Student: How can a small helical binder suit a surface where charged side chains lie among nonpolar ones, given that burying a charge costs it its water? The target is the invasion protein IalB from Alphaproteobacteria, and the design is a 64-residue minibinder.

Target sequence: MPRLTTGLAAIAALILSTPASFAQETGLPGNASNLREGHGDWQVACTAPEGAVRCAMSQTQVRSENRQRVLSIELASADDGNAANGALVLPFGLGLASGVVYRLDEGATGAVQPFRTCLPVDCLVDVAFDAGTVAALRAGNQLNVIATADGGQEMTFVISLAGFSSAFDRVKELLE

Starting binder: MNMLFFLVSIGLSPEELEEYYKEVEEYLKKKMKEKTAKKFLEEIKKAVEEGDWDEILHLVVVNS

Folding the sequences together gives this model.
Amino acid sequence: MPRLTTGLAAIAALILSTPASFAQETGLPGNASNLREGHGDWQVACTAPEGAVRCAMSQTQVRSENRQRVLSIELASADDGNAANGALVLPFGLGLASGVVYRLDEGATGAVQPFRTCLPVDCLVDVAFDAGTVAALRAGNQLNVIATADGGQEMTFVISLAGFSSAFDRVKELLE
Amino acid sequence: MNMLFFLVSIGLSPEELEEYYKEVEEYLKKKMKEKTAKKFLEEIKKAVEEGDWDEILHLVVVNS
């Protein structure tokens, strides 16, 4: 039985041209899909799904001893970039009925702010800082959050305002 | 913060959760294009399914 050896098979290289993808503008610097920037003790974070830029600024405080989260605050721009709305996140074990109060630096305490709810991880307070409050925060050094522990003891959590003004301006700039 | 976005889904049946997502979608459509609203809704659903409370809170804050 003679075996027929087939001659050289020319392999035609099929060059598959992929269709060009049309990327949409994101509205973020460098057409990035997201952005994270440090501003002192604050972080600016943005996404831009379908070119709709959404930004927030945040701060998380941890215990130095065990790195357990003690406080988190997240703010978004409101009222044409002059105000801020968001959420304050506080640990369990606080007297919920007492709410919290703010004190900017060594100033007067504000009105009592109620807890909204507790999630499986922590408890929430709605935040609404009007334009006057934002202006005061931009000039301040620390925002004290004064709560009552379940045993009745006053507890003070400190939000650093280092970089607050810079982060606030950056969020406003990124949304124009 | 808009209360529609403040999601506490503990104890919702699958049917109740789907009705809630329809309400969230309709809220988002008032603020943005439908394609964008569906994208944010998908991110919210993913965060809820994964139990990622920090992401849920972030998405609520930025879309309020």
């Amino acid at each position: 039985m003679p075996r027929l050896t087939t001659g050289l098979a020319a392999i035609a290289a099929l060059i598959l041209s992929t269709p060009a993808s049309f990327a949409q503008e994101t509205g973020l610097p460098g057409n990035a899909s997201n952005l994270r920037e440090g501003h002192g003790d604050w972080q600016v974070a943005c996404t831009a799904p379908e070119g709709a830029v959404r930004c927030a600024m945040s701060q998380t405080q941890v215990r130095s001893e065990n790195r357990q989260r003690v406080l988190s605050i997240e703010l978004a721009s409101a009222d044409d970039g002059n105000a801020a709305n968001g959420a304050l996140v506080l640990p369990f074990g606080l007297g919920l009925a007492s709410g919290v109060v703010y004190r900017l630096d060594e100033g007067a305490t504000g009105a009592v702010q109620p807890f909204r709810t507790c999630l499986p991880v922590d408890c929430l307070v709605d935040v609404a800082f009007d334009a006057g409050t934002v202006a005061a925060l931009r000039a301040g050094n620390q925002l004290n959050v004064i709560a009552t522990a379940d045993g009745g003891q006053e507890m003070t959590f400190v939000i650093s305002l280092a970089g607050f003004s810079s982060a606030f301006d950056r969020v406003k700039e990124l949304l124009e | 913060m808009n209360m529609l976005f403040f999601l506490v889904s503990i104890g919702l049946s699958p049917e109740e959760l789907e009705e809630y997502y329809k309400e969230v979608e309709e809220y988002l459509k008032k603020k943005m294009k439908e394609k964008t609203a569906k994208k944010f809704l998908e991110e919210i659903k993913k965060a809820v399914e994964e139990g990622d409370w920090d992401e849920i809170l972030h998405l609520v804050v930025v879309n309020s």

Tutor: We can compare each variant with the best design so far, called the template. All structures and binding outcomes here are computed, not measured.

Student: The first step changes Leu57 to Met in the binder's fourth helix. What happens?

Tutor: Predicted binding is essentially unchanged, so Leu stays. Both side chains rest against target Ala87 and Leu124, which suggests that this patch accepts either of two similarly sized nonpolar groups.

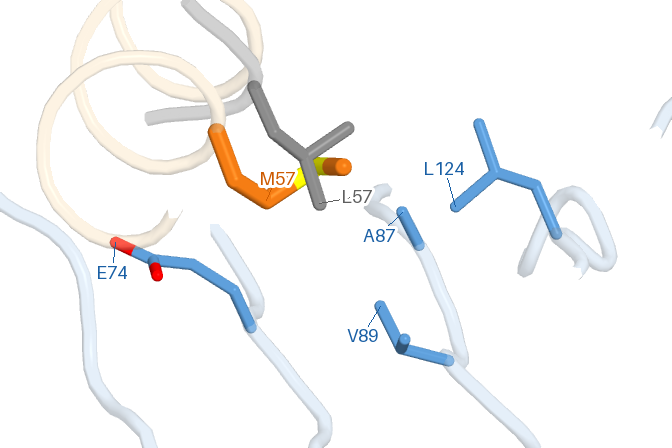
Binder Leu57 to Met, with the old side chain gray, the new one orange, and target Glu74, Ala87, Val89 and Leu124 blue. Throughout, dashed lines are the polar contacts of just the one model drawn; the discussion ignores those that don't recur across predictions.

Student: What about Lys39 to Ala in the third helix?

Tutor: The modelled interface improves, and Ala39 enters the template. Lys lies against target Pro49, whereas Ala only grazes that residue and neighboring Glu50. Elsewhere, binder His58 gains contact with target Ala45, and binder Val62 with target Cys55. Removing a long side chain may let the binder settle closer.

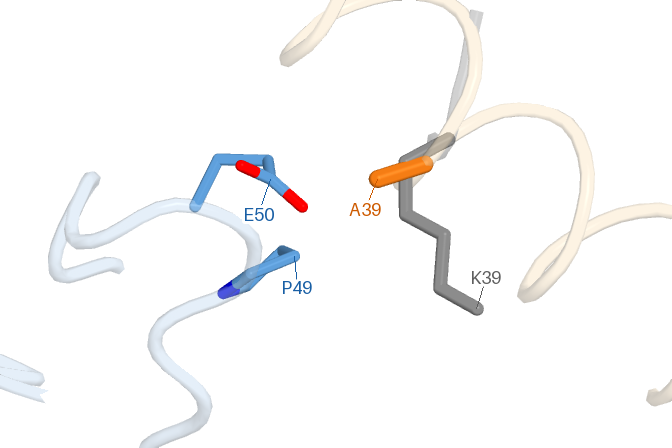
Binder Lys39 to Ala beside target Pro49 and Glu50.

Student: And Phe40 to Glu with Glu43 to Tyr, in the same helix?

Tutor: That pair comes out far behind in the prediction and is dropped. Phe40 packs against target Pro49 and Arg54, which Glu hardly reaches. Tyr43 makes fuller contact with target Thr47 than Glu43 does. Losing the aromatic cover at position 40 is a plausible cause, but the mutations are not separated.

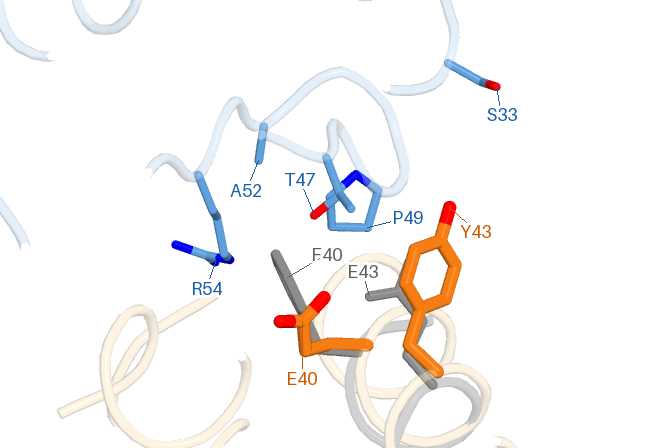
Binder Phe40 to Glu and Glu43 to Tyr near target Thr47, Pro49 and Arg54.

Student: Suppose Phe40 goes to Leu, and His58 to Arg in the fourth helix?

Tutor: Predicted binding is reduced, so neither is kept. Leu loses target Arg54 and only brushes target Pro49. Arg58 still touches target Ala45 and Glu74, but lacks the histidine's hydrogen bond to the latter and brings positive charge near target Arg36. Either mutation could be responsible.

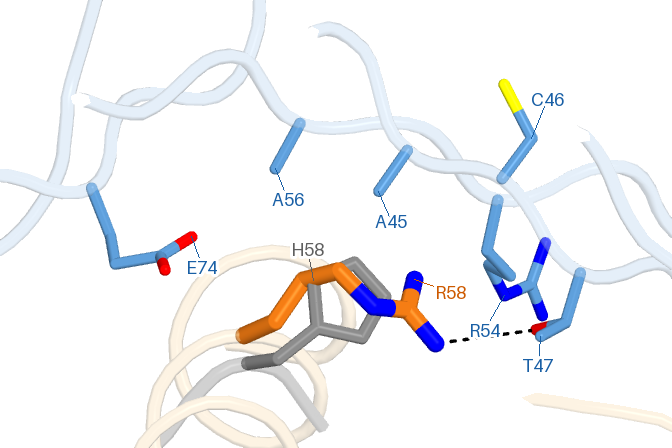
Binder His58 to Arg among target Ala45, Ala56 and Glu74.

Student: How does Met32 to Tyr, in a loop, fare with Asn63 to Tyr near the binder's end?

Tutor: It is a poorer predicted binder, and the template stands. Position 32 scarcely meets target Arg54 with either side chain. Asn63 hydrogen-bonds to that arginine, while Tyr63 leans on it and bonds to target Thr47 instead. The original bond may be worth more, though the pairing leaves that uncertain.

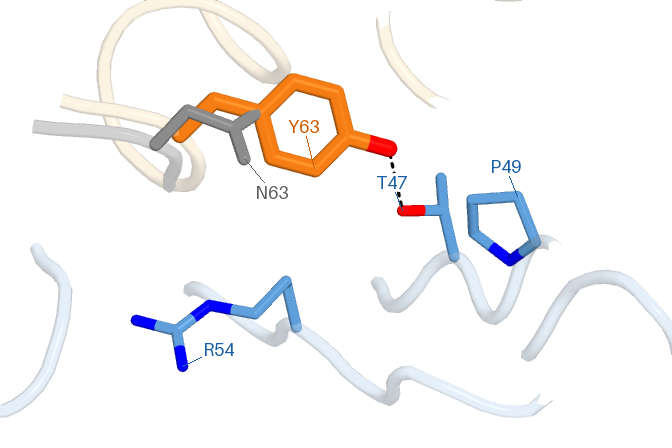
Binder Asn63 to Tyr with target Thr47, Pro49 and Arg54.

Student: What does Leu57 to Lys do?

Tutor: The modelled interface deteriorates sharply, and Leu remains. In this template Leu57 lies at the edge of contact with target Glu74, Ala87 and Val89. The Lys variant cannot be placed reliably, so its contacts are unknown. Sheltering a charge by those nonpolar residues may cost more than the glutamate can repay.

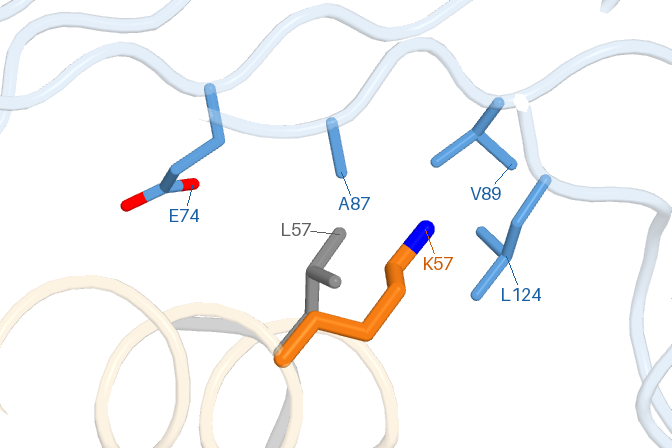
Binder Leu57 to Lys, overlaid on the template's pose, near target Glu74, Ala87, Val89 and Leu124.

Student: And Glu43 to Met alone?

Tutor: This is computed to be favorable and joins the template. Glu barely reaches target Thr47 and Pro49, while Met packs against both, although binder Trp53 loses contact with target Pro120. A flexible, uncharged side chain probably suits the threonine methyl and proline ring better than a carboxylate does.

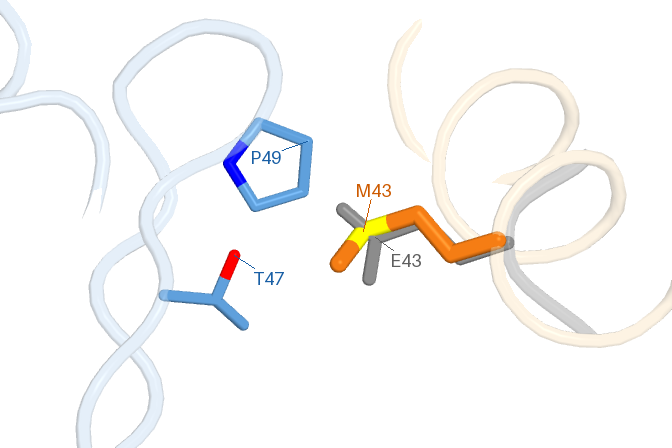
Binder Glu43 to Met beside target Thr47 and Pro49.

Student: The next step combines Ile10 to Leu, in the first helix, with His58 to Arg. What follows?

Tutor: Predicted binding is about the same, and neither is adopted. Ile10 touches target Pro120, but Leu finds no consistent partner. Arg58 replaces the hydrogen bond to target Glu74 with a salt bridge, perhaps offsetting repulsion from target Arg36. This hints that losing Phe40 matters more in the earlier Arg58 pair, without proving it.

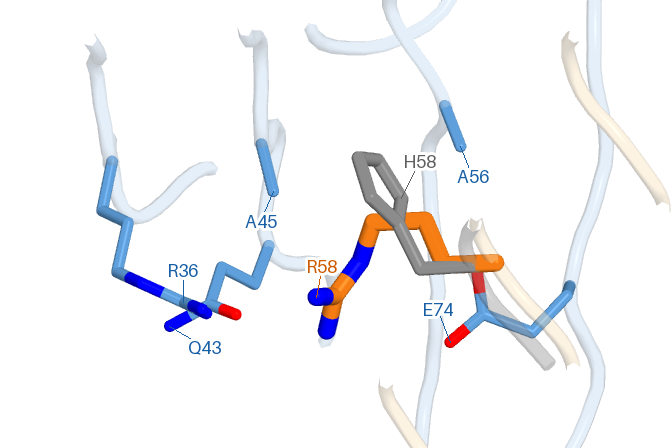
Binder His58 to Arg with target Arg36, Ala45, Ala56 and Glu74.

Student: What of Ala39 to Ile with Leu57 to Arg?

Tutor: Together they are computed to be strongly unfavorable and are discarded. Both original residues touch the target only lightly, and the variant has no dependable pose. The Lys result makes charge at position 57 suspect, but added bulk at 39 could contribute.

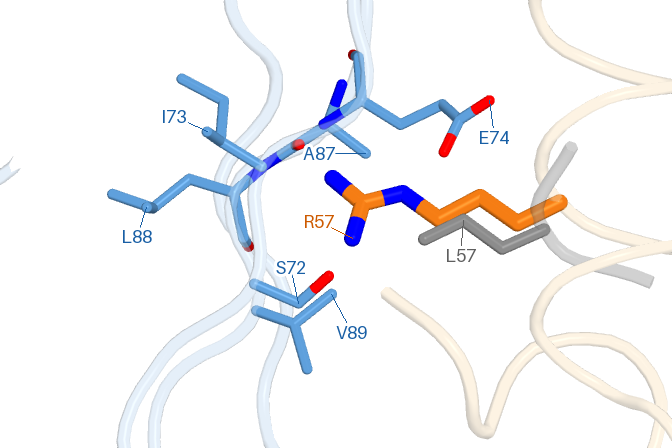
Binder Leu57 to Arg, overlaid on the template's pose, near target Glu74, Ala87 and Val89.

Student: How about Ile10 to Tyr?

Tutor: It comes out level in the prediction, so Ile stays. Each contacts target Pro120, and the aromatic ring seems to add nothing useful against that loop.

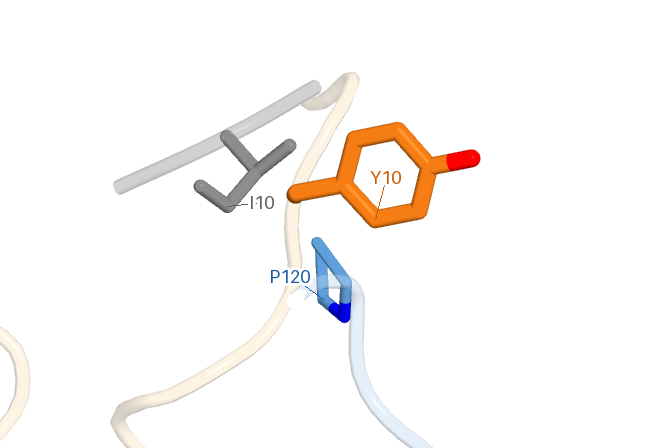
Binder Ile10 to Tyr beside target Pro120.

Student: And Val61 to Tyr in the fourth helix?

Tutor: Predicted binding is greatly reduced, and Val is retained. Val fits against target Glu74, Leu75 and Gly86. Tyr keeps the glycine contact, reaches target Ala87 and hydrogen-bonds to target Asp126. However, binder His58 loses target Ala45, and binder Val62 loses target Cys55 and Ala56. The large ring may wedge the helix away from the strands.

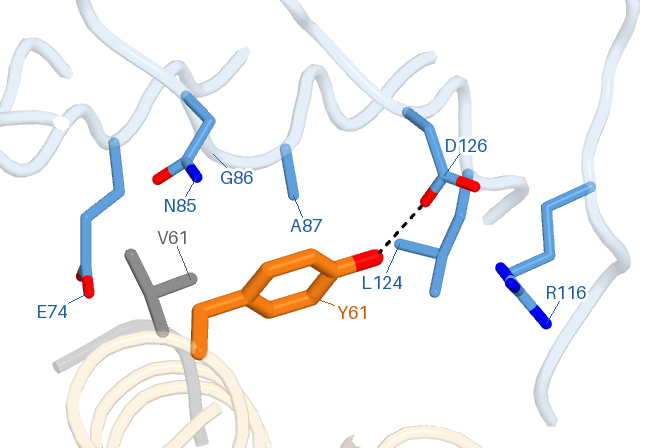
Binder Val61 to Tyr among target Glu74, Gly86, Ala87 and Asp126.

Student: What happens with Thr36 to Leu in the third helix?

Tutor: The modelled interface holds steady, and Thr stays. Leu turns glancing contacts with target Pro49, Glu50 and Ala52 into closer packing. The contacts do not explain why that brings no gain.

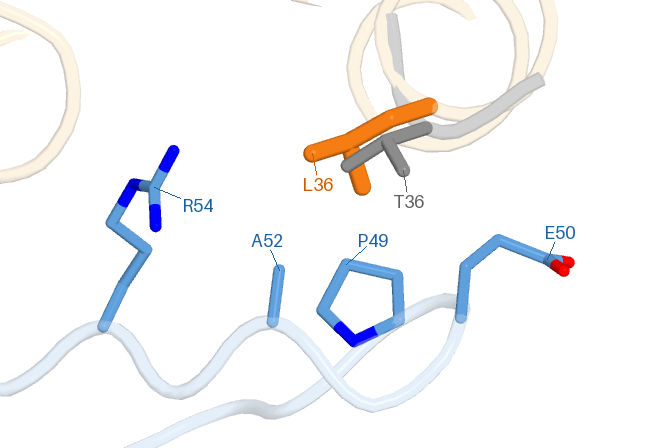
Binder Thr36 to Leu near target Pro49, Glu50 and Ala52.

Student: And Val61 to His?

Tutor: This is a far poorer predicted binder and is set aside. No trustworthy pose emerges. The polar ring may be ill suited to the space Val fills against target Glu74, Leu75 and Gly86.

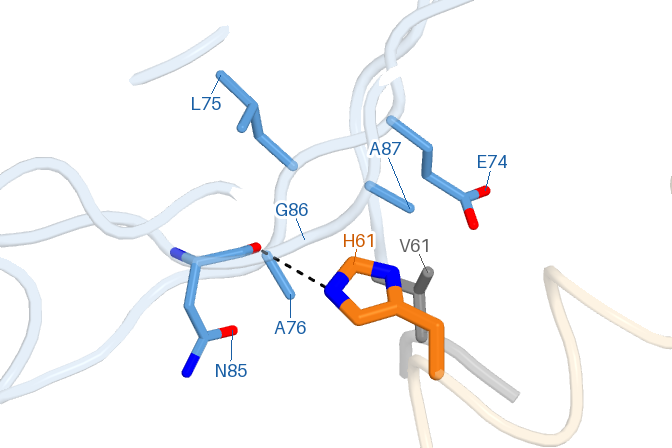
Binder Val61 to His with target Glu74, Leu75, Ala76 and Gly86.

Student: What about Thr36 to Arg together with Leu57 to Pro?

Tutor: The pair falls far behind in the prediction, leaving the template as it is. The original residues make only light contacts, and the variant's placement is uncertain. Proline lacks the backbone hydrogen that a helix uses for bonding, so it may distort the fourth helix, but its effect is not isolated.

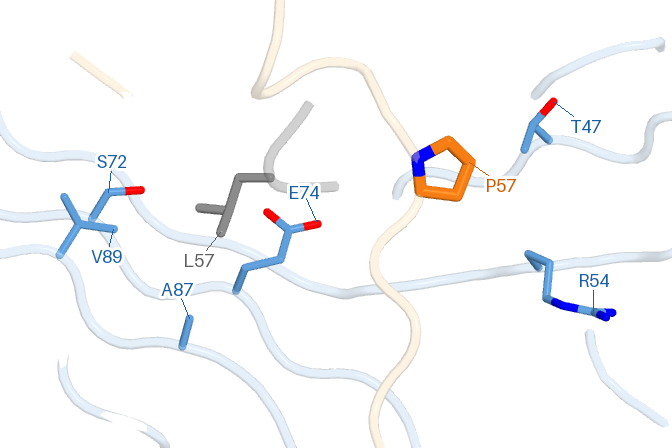
Binder Leu57 to Pro, overlaid on the template's pose, near target Glu74, Ala87 and Val89.

Student: And Phe5 to Asp in the first helix, with Trp53 to Phe in the fourth?

Tutor: Predicted binding is improved, and both enter the template. Phe5 has no stable target contact, whereas Asp forms a salt bridge with target Arg116. Phe53 keeps the tryptophan's contacts with target Leu119 and Val121 and adds target Arg69 and Val89. Charge pairing, a better-fitting ring or both could explain the gain.

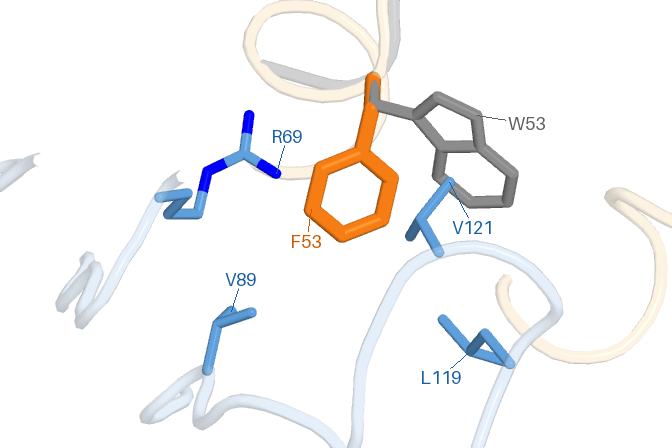
Binder Trp53 to Phe among target Arg69, Val89, Leu119 and Val121.

Student: What does Thr36 to Val give?

Tutor: Predicted binding is effectively unchanged, so Thr remains. Thr now rests on target Glu50, while Val contacts target Ala52 instead, apparently an even trade.

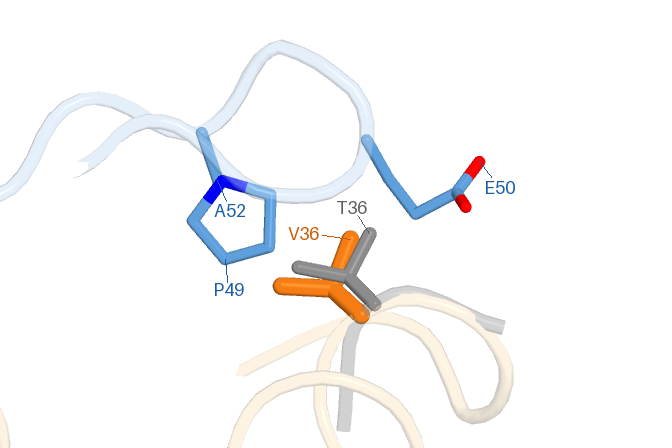
Binder Thr36 to Val beside target Pro49, Glu50 and Ala52.

Student: And Val61 to Asn?

Tutor: The modelled interface deteriorates severely, and Val stays. Val packs against target Glu74 and Gly86, but the Asn variant has no reliable placement. Asn is close to Val in size, so bulk alone cannot explain this position. Taken with Tyr and His, it suggests a need for a side chain both compact and nonpolar.

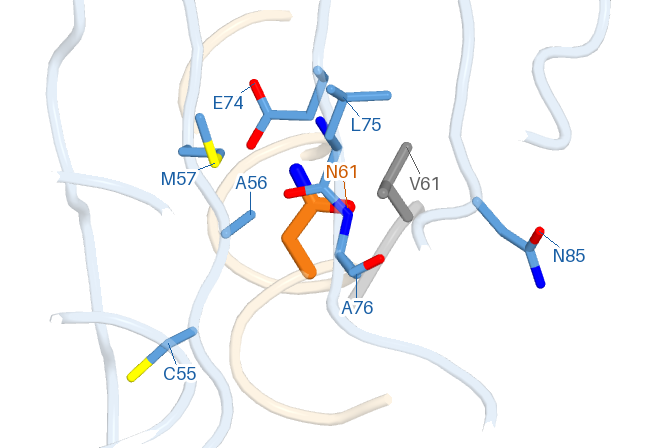
Binder Val61 to Asn, overlaid on the template's pose, near target Ala56, Glu74, Leu75 and Ala76.

Student: Which design is best overall?

Tutor: The one carrying Phe5 to Asp, Lys39 to Ala, Glu43 to Met and Trp53 to Phe. It is a far better predicted binder than the start, and its interface is modelled with confidence.

Final binder: MNMLDFLVSIGLSPEELEEYYKEVEEYLKKKMKEKTAKAFLEMIKKAVEEGDFDEILHLVVVNS

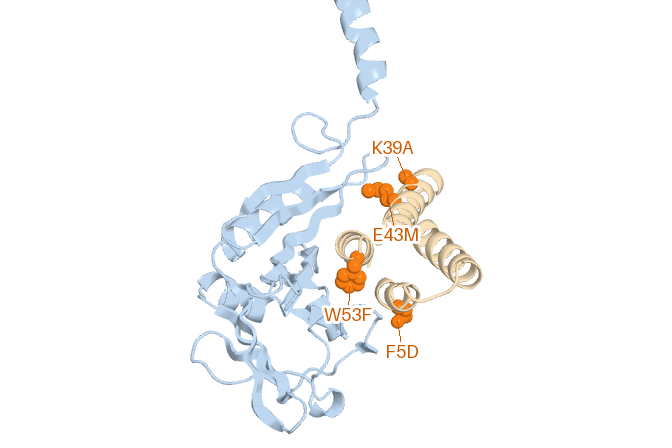
The whole final complex, with the target pale blue, the binder pale orange and side chains that differ from the start as orange spheres.

Student: So what does this target want from a binder?

Tutor: The predictions favor a helix lying close against the target's strands, with compact, nonpolar Val at binder position 61 and Leu or Met at 57. Binder Val62 covers target Arg54, Cys55 and Ala56, and binder Phe53 meets target Val89, Leu119 and Val121. Around target Pro49, they favor small Ala at binder position 39, Met at 43 and probably aromatic Phe at 40. Binder positions 10 and 36 are more tolerant.

Polar partners complete the modelled interface. Binder Asp5, Lys35, Asp54 and Glu55 pair with target Arg116, Glu50, Arg69 and Arg36, respectively, while binder His58 and Asn63 hydrogen-bond to target Glu74 and Arg54, though no step isolates these interactions. The predictions argue against large or polar residues at binder position 61, and against positive charge, and probably proline, at 57.